# A helical minibinder against a bacterial methyltransferase domain

The site on this target, a bacterial methyltransferase domain-containing protein, posed a problem of mixed chemistry. Aliphatic and aromatic side chains lay among acidic and basic ones, many of them on loops. A binder had to cover the nonpolar surface while leaving the neighbouring charges either paired or in contact with water.

Target sequence: MTIKLDIGYIPCHPKIVDAMLTLAHLTEKDVLYDLGCGDGRIIIRAAQQYNVKGIGIDLDPQRIKQANINAKLAGVNRRVTFLCQNLFDTQISQATVVTLYLLPHLNLKLLPLLLKQLQPGSRIVSRDFDMGDWVASKIWHLQVEEEEVKLYYWVVR

Starting binder, 86 residues: SEEMELIMEILEEMSKNGKGNSKRVRRLKRKLKRLLRRRGISVSDKKLDRAFETLRKVYRRYLRYRKEIDEEARDFFYDNLLEMVQ

Folding the sequences together gives this model.
Amino acid sequence: MTIKLDIGYIPCHPKIVDAMLTLAHLTEKDVLYDLGCGDGRIIIRAAQQYNVKGIGIDLDPQRIKQANINAKLAGVNRRVTFLCQNLFDTQISQATVVTLYLLPHLNLKLLPLLLKQLQPGSRIVSRDFDMGDWVASKIWHLQVEEEEVKLYYWVVR
Amino acid sequence: SEEMELIMEILEEMSKNGKGNSKRVRRLKRKLKRLLRRRGISVSDKKLDRAFETLRKVYRRYLRYRKEIDEEARDFFYDNLLEMVQ
């Protein structure tokens, strides 16, 4: 049984990508993980705009193939890595920022792994879906086309 | 499967003009609960409603960007609905 863990069929609008990266307060010293990276656009944009090391995780090998093509075309392939893996089986301890677009029950399953592996001061940005009882430090509201989008922001303590 | 078709029918109906809790949607949810119970899955109304409200948002975005619900999307909705209610 192949279970799709992320919402990778819905590409992230460029305005949402830029907002997520702004909210994350990225600097060149950060290491960004995108858990469910799709065609790599968040990771690629981050490498372009902030010179960060970026790692994208997706279970779909075709999306990973496309993400690598896109990174090469964007000239950032030496700063980014795309892994065809289950995000629940991935080591993320080197991450300083994590971006997510996962359904709520998956966020809740992931939360213990995030808190175990991430260092204090690491930031998490989630599109649309929160982390249950863990209250976000910031919530941004965006209007993109005819759609309202929420961005949640946490700092690991 | 019969559960998959019912789940997709509920999401399609919920996506029509602001009718997330129509009489038809409630009837279809009751039918789904009966089918799930026959397979050993007991689901509260609250848990089922919460799951469908979440998936409705994703379903509408899927249609906006993809224009259709293909087999892979159907598997996504089916698998996640079952995880959310168990």
């Amino acid at each position: 049984m192949t279970i799709k863990l992320d919402i990778g069929y819905i590409p992230c609008h460029p305005k949402i990508v830029d907002a997520m990266l702004t909210l994350a307060h990225l600097t060149e010293k950060d290491v960004l993980y995108d858990l469910g990276c799709g065609d790599g656009r968040i990771i690629i944009r981050a490498a372009q705009q902030y010179n960060v090391k970026g790692i994208g995780i997706d279970l779909d090998p075709q999306r990973i193939k496309q993400a690598n093509i896109n990174a090469k075309l964007a000239g950032v392939n030496r700063r980014v890595t795309f892994l065809c893996q289950n995000l629940f089986d991935t080591q993320i301890s080197q991450a300083t920022v994590v971006t997510l677009y996962l359904l709520p029950h998956l966020n809740l399953k992931l939360l213990p792994l995030l808190l175990k592996q991430l260092q204090p001061g690491s930031r998490i940005v989630s599109r649309d879906f929160d982390m249950g009882d863990w209250v976000a430090s910031k919530i941004w509201h965006l209007q993109v086309e005819e759609e309202e989008v929420k961005l949640y922001y946490w700092v690991v303590r | 499967s019969e559960e998959m078709e019912l789940i997709m029918e509920i999401l399609e109906e919920m996506s029509k003009n602001g009718k997330g809790n129509s009489k038809r949607v409630r009837r279809l949810k009751r039918k789904l609960k009966r089918l799930l119970r026959r397979r050993g899955i007991s689901v509260s109304d609250k848990k089922l409603d919460r799951a469908f409200e979440t998936l409705r948002k994703v379903y509408r975005r899927y249609l906006r960007y993809r224009k259709e619900i293909d087999e892979e999307a159907r598997d996504f909705f089916y698998d996640n609905l079952l995880e959310m209610v168990q």

All structures and binding outcomes here were computed, and none was measured.

The starting binder met the target through helices 3 and 4. A script chose the replacements, and each candidate was built on the best design so far, called the parent. Replacements were carried forward only when a candidate became the new parent.

## Helix 3 near target I10 and E147

As long as Y65->Q was included, the binder was predicted to track the parent closely. Binder Y65, on helix 3, had rested against target I10 and P11. Glutamine kept the I10 contact and formed a hydrogen bond to the P11 backbone, so a polar interaction may have compensated for the lost ring. Y65 stayed.

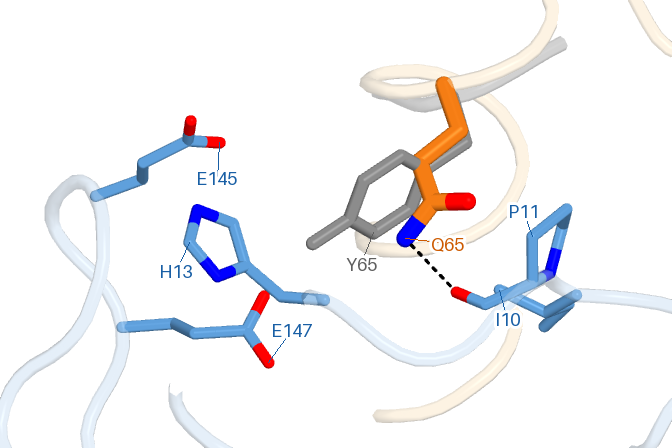
Binder Y65->Q, with the old side chain in gray, the new one in orange, and target I10, P11, H13, E145 and E147 in blue. These views use one predicted model apiece and draw its polar contacts as dashes; the discussion ignores those that don't recur across predictions.

The R61->K variant showed essentially unchanged predicted binding. Binder R61, on helix 3, had touched target I10, formed salt bridges with D128 and E147, and hydrogen-bonded to Y101 and the E148 backbone, all close to the positive charge of target R127. Lysine kept the salt bridges and the like-charge neighbour but lost the hydrogen bonds, while binder Y65 gained one to target E147. The arginine's extra bonding apparently offered little net advantage.

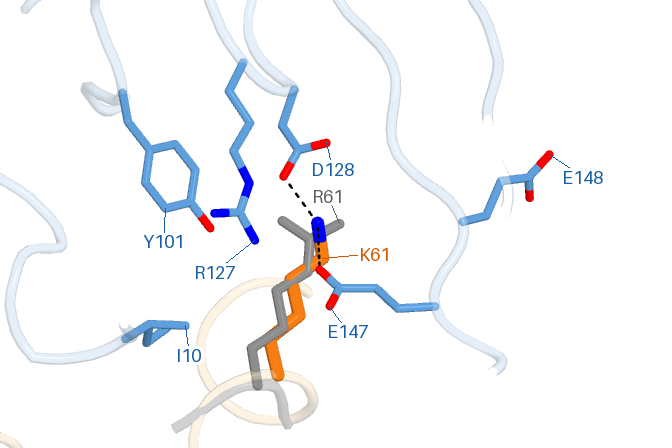
Binder R61->K with target I10, Y101, R127, D128, E147 and E148.

With the parent as the baseline, R61->W raised the computed affinity. Tryptophan gave up the arginine's polar network and lay against target H13, I16, V144, E145 and E147. Binder R60 gained a salt bridge to target E147, while binder E83 lost its hydrogen bond to target H105. The broad, neutral ring probably helped by burying nonpolar surface and removing the repulsion from target R127 that both arginine and lysine had faced. This candidate became the parent.

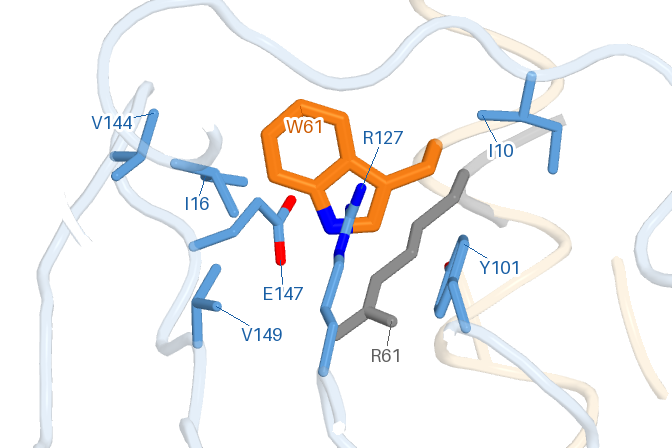
Binder R61->W among target I10, I16, Y101, R127, V144, E147 and V149.

## The flanks at target H105 and E147

With R60->N and N80->W together, the binder's affinity was expected to fall sharply. In the parent, R60 on helix 3 had paired with target E147, and N80 on helix 4 had contacted target L103 and hydrogen-bonded to H105. The candidate could not be placed reliably on the target. A lost salt bridge and crowding by the much larger tryptophan were both plausible causes, but their effects could not be separated.

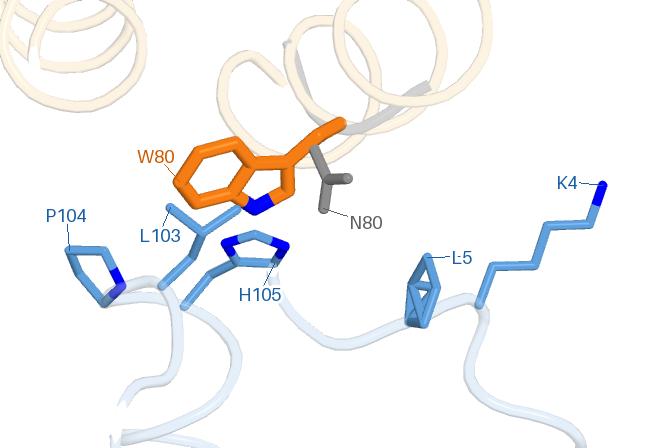
Binder N80->W, laid onto the parent's pose, with target K4, L5, L103, P104 and H105.

Within the binder, the M84->R change greatly decreased predicted affinity. Binder M84, near the end of helix 4, had leaned on target H105. No dependable bound arrangement emerged for the variant, so its contacts were unknown. One possibility was that a charged group was too costly to bury where a flexible, nonpolar side chain had fitted. M84 was retained.

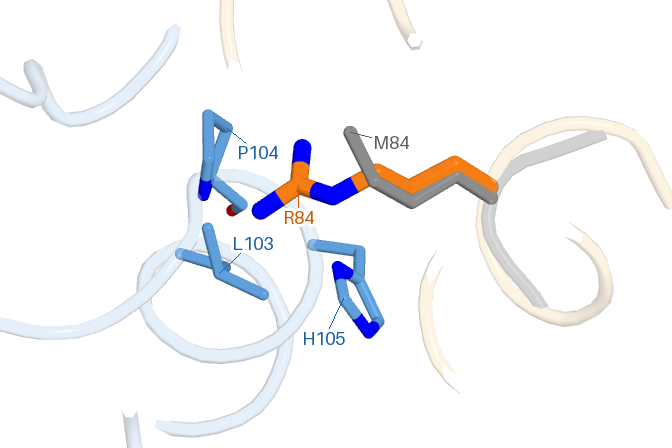
Binder M84->R, laid onto the parent's pose, with target L103, P104 and H105.

As long as it included R64->E, the binder was predicted to underperform the parent. Binder R64, on helix 3, had formed a salt bridge with target E147 and a hydrogen bond to the E145 backbone. Glutamate lost both and put a negative charge beside target E145, making repulsion a likely cause. Binder W61 also lost contact with target H13, although binder R66 gained contact with target Y9.

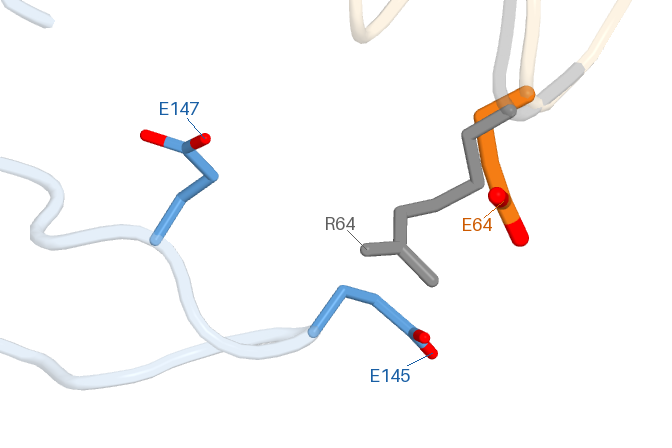
Binder R64->E beside target E145 and E147.

The R64->Q variant showed about the same modelled binding as the parent. Glutamine exchanged the arginine's salt bridge and backbone bond for a hydrogen bond to target E147. Set beside the similarly sized glutamate, it suggested that avoiding a negative charge here mattered more than supplying a positive one. The parent kept R64.

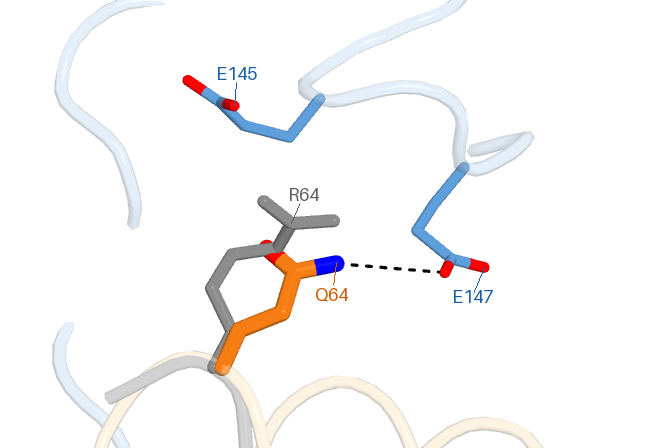
Binder R64->Q beside target E145 and E147.

## The target's N-terminal segment and the F129 patch

Relative to the parent, Y62->H kept predicted affinity at baseline. Both rings at this helix 3 position lay against target I10, so the smaller one seemed sufficient for that contact. Binder R64 gained packing against target E147, and binder R66 a hydrogen bond to the target Y9 backbone, without a net benefit. Y62 remained.

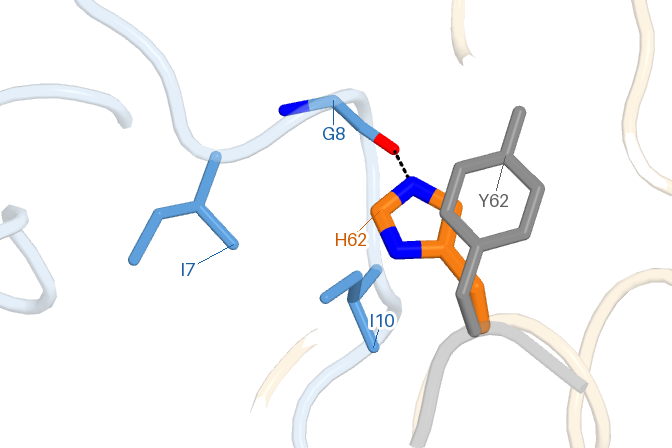
Binder Y62->H with target I7, G8 and I10.

When the binder carried T54->S, its affinity was predicted to rise. Serine on helix 3 touched target P104 and F129 just as threonine had, so the local contacts did not explain the gain. Farther away, binder E72 gained packing and a hydrogen bond with target Y9, and binder E83 recovered its bond to target H105. Removing a methyl group may have let the helices settle differently. S54 joined W61 in the new parent.

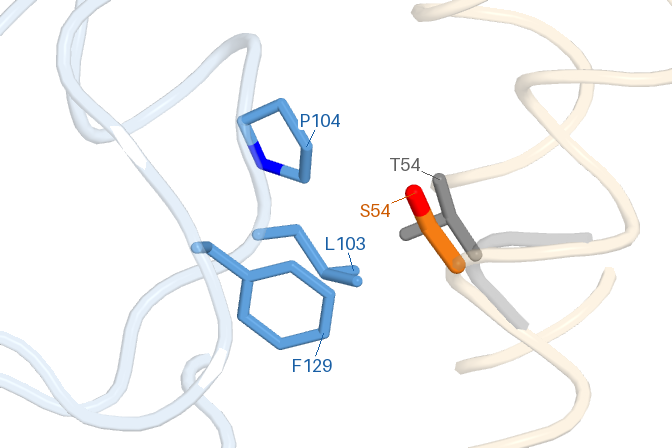
Binder T54->S with target L103, P104 and F129.

Within the binder, the paired R66->Y and E72->R changes increased computed affinity. On helix 3, Y66 preserved the arginine's packing and backbone hydrogen bond with target Y9 and added contact with P11, a proline of the kind that often pairs well with aromatic rings. On helix 4, E72 had engaged target Y9, whereas R72 reached target T2 and L5 and bonded to the I3 backbone. Binder Y62 also gained target L5, while binder V58 lost target I10.

Wider coverage of the target's N-terminal segment was a plausible explanation, though neither replacement could be credited alone. Both were carried forward.

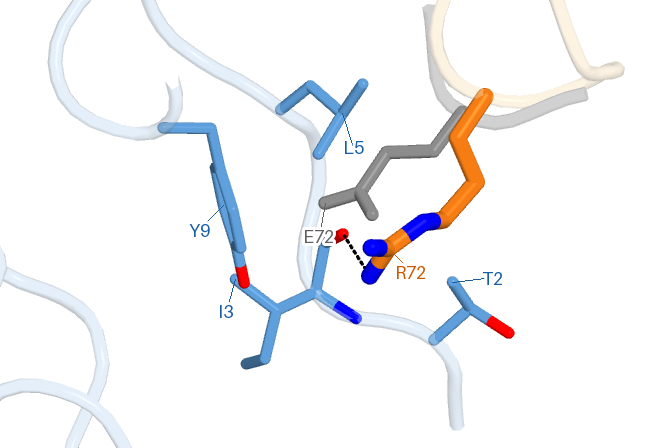
Binder E72->R with target T2, I3, L5 and Y9.

## Polar contacts at target H105, E145 and K4

With E83->Q included, the binder was expected to stay level with the parent. Glutamine on helix 4 maintained the glutamate's hydrogen bond to target H105 and added packing against it, while binder Y62 and R72 lost contact with target L5. A negative charge appeared unnecessary at binder position 83.

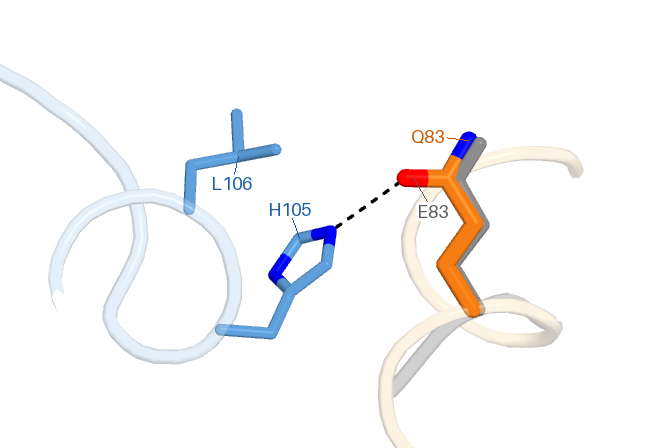
Binder E83->Q near target H105 and L106.

The E83->D variant showed no appreciable change in predicted binding. The shorter aspartate only grazed target H105 and no longer hydrogen-bonded to it. That bond therefore seemed to contribute little, as is common where water can compete for the same partners. The parent kept E83.

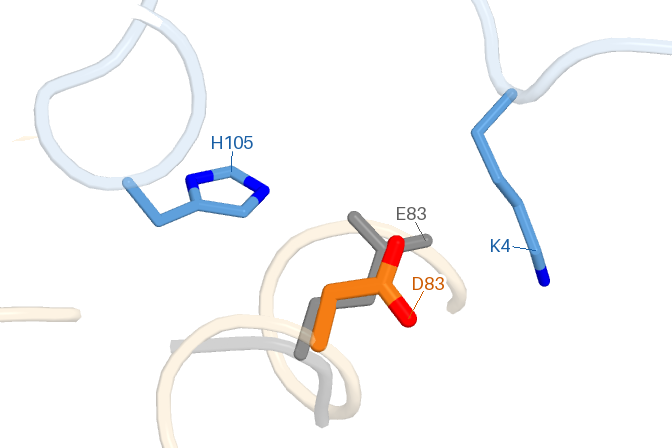
Binder E83->D near target K4 and H105.

Against the parent, R64->H with D79->E held modelled affinity at baseline. Histidine still touched target E145 but lost the arginine's backbone hydrogen bond and its salt bridges, which in this parent reached both E145 and E147. On helix 4, either acid at binder position 79 paired with target K4. The result fitted the earlier tolerance of glutamine at binder position 64, although the replacements could have offset each other. Neither was adopted.

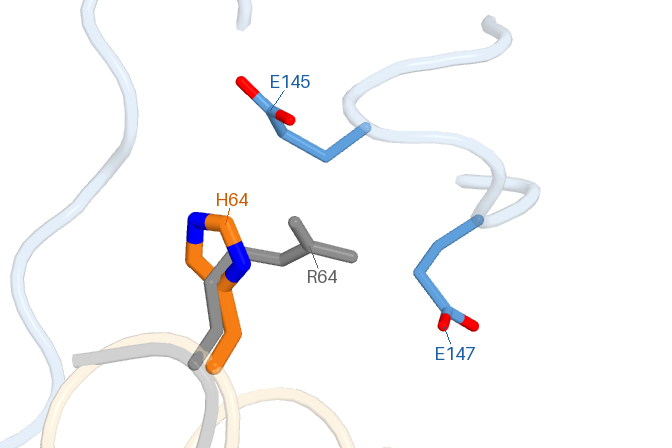
Binder R64->H beside target E145 and E147.

## Along the binding face of helix 3 and across to helix 4

Should the binder carry W61->R and Y62->R, the prediction was a steep fall in affinity. R61 recovered its original polar contacts, along with its proximity to target R127, but surrendered the tryptophan's contacts with target H13, I16, V144 and E145. Binder Y62 had covered target L5 and I10, whereas R62 only skimmed target I7 through I10. The binder shifted, and its R60 lost the salt bridge to target E147.

Reversing the earlier tryptophan replacement probably accounted for some of the loss, but the share due to R62 was not isolated.

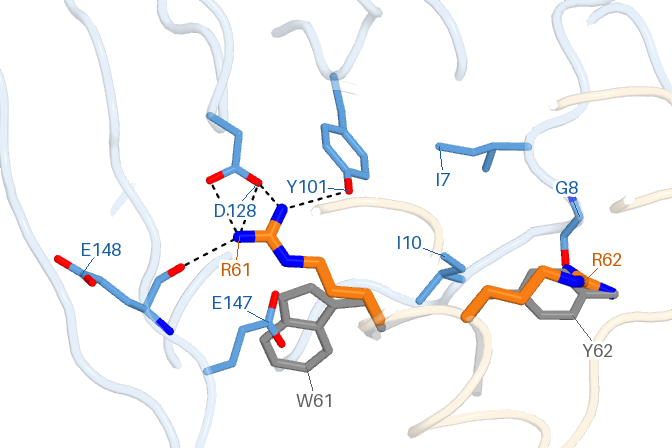
Binder W61->R and Y62->R with target I7, G8, I10, Y101, D128, E147 and E148.

Within the binder, V58->E decreased predicted affinity by a wide margin. Binder V58 had sat against target I7 and F129, and the variant yielded no trustworthy binding geometry. A carboxylate between those hydrophobic side chains would probably have shed water without finding a compensating charge. V58 stayed.

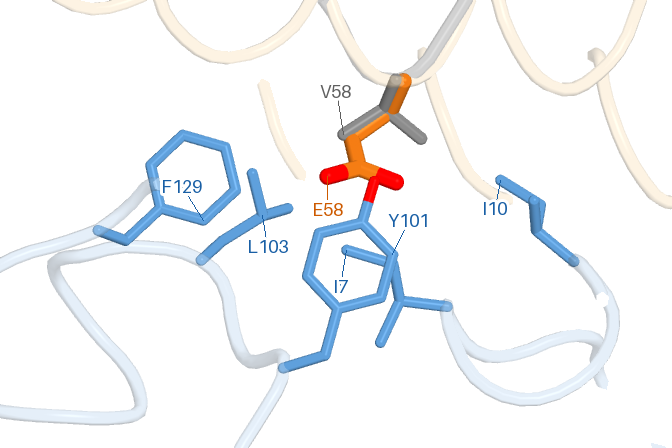
Binder V58->E, laid onto the parent's pose, with target I7, I10, Y101, L103 and F129.

As long as S54->G and R72->H were both present, the binder was expected to bind less well than the parent. Glycine lost the serine's packing against target P104 and F129, leaving only glancing contact with L103 and F129. Histidine scarcely reached target L5 and lost the arginine's hold on T2 and the I3 backbone. Thinner contact at either site, or glycine's tendency to loosen a helix, could have been responsible.

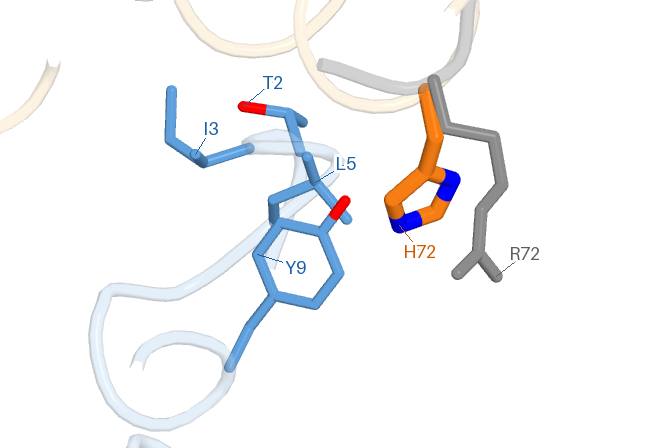
Binder R72->H with target T2, I3, L5 and Y9.

The R50->E variant showed computed binding much like the parent's. Binder R50, on helix 3, had only brushed target D130, and glutamate made no persistent target contact. Binder E83 gained some packing against target H105. Position 50 seemed too peripheral for a charge reversal to matter, and R50 was kept.

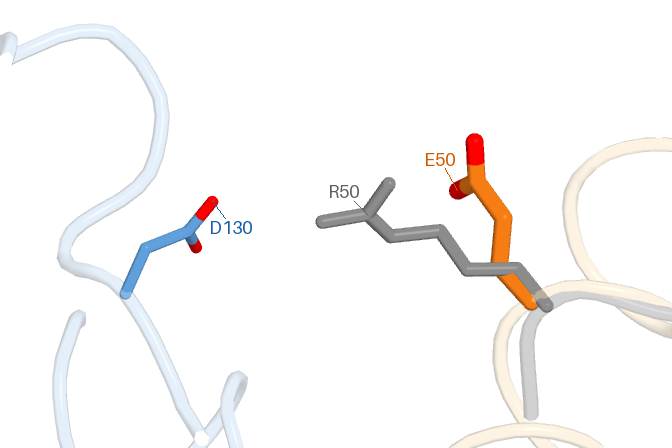
Binder R50->E near target D130.

With the parent as the baseline, W61->Y plus R72->Q lowered predicted affinity. Tyrosine touched target I10 instead of spanning the tryptophan's patch around H13, I16 and V144. Glutamine bonded to target Y9, leaving the T2, I3 and L5 contacts that arginine had made. Binder Y62, R64 and Y65 also lost interactions with target L5, E145 and I10, respectively. The contacts suggested that a smaller aromatic could not stand in for tryptophan, but either replacement might have caused the decline.

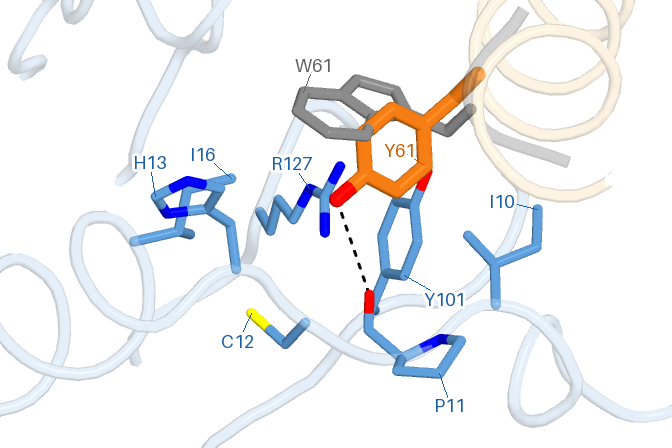
Binder W61->Y among target I10, P11, C12, H13, I16, Y101 and R127.

## The whole interface

The best design carried T54->S, R61->W, R66->Y and E72->R. It was predicted to bind far better than the starting binder, with a confidently modelled interface.

Final sequence: SEEMELIMEILEEMSKNGKGNSKRVRRLKRKLKRLLRRRGISVSDKKLDRAFESLRKVYRWYLRYYKEIDERARDFFYDNLLEMVQ

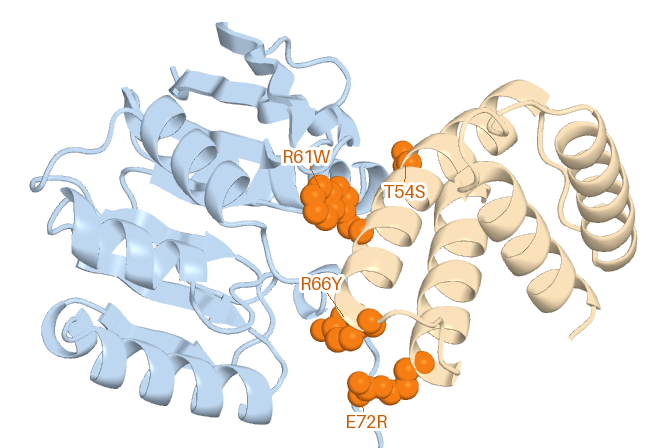
The final complex, with the target in pale blue, the binder in pale orange, and the side chains that differ from the start as orange spheres.

The predictions favored a largely nonpolar face on binder helix 3, with tryptophan at 61 against target H13, I16 and V144, a hydrophobic residue at 58 against target I7 and F129, and serine over threonine at 54. Binder Y66 and R72 were favored as a pair along the target's N-terminal segment. Binder L55 and F76 also contacted nonpolar target residues but were never varied, while N80 and M84 were best left in place beside target H105.

The binder's polar edge allowed more freedom. Position 64 accepted arginine or a neutral polar side chain, and the single replacements tried at 50, 65 and 83 made little predicted difference, as did histidine at 62. The predictions disfavored glutamate at 58 or 64 and arginine at 84. They also disfavored every pair of replacements that removed W61 or R72, and the pair that removed R60 while enlarging N80. Overall, they favored covering the target's hydrophobic patches, keeping new charges off them, and placing no acid beside target E145.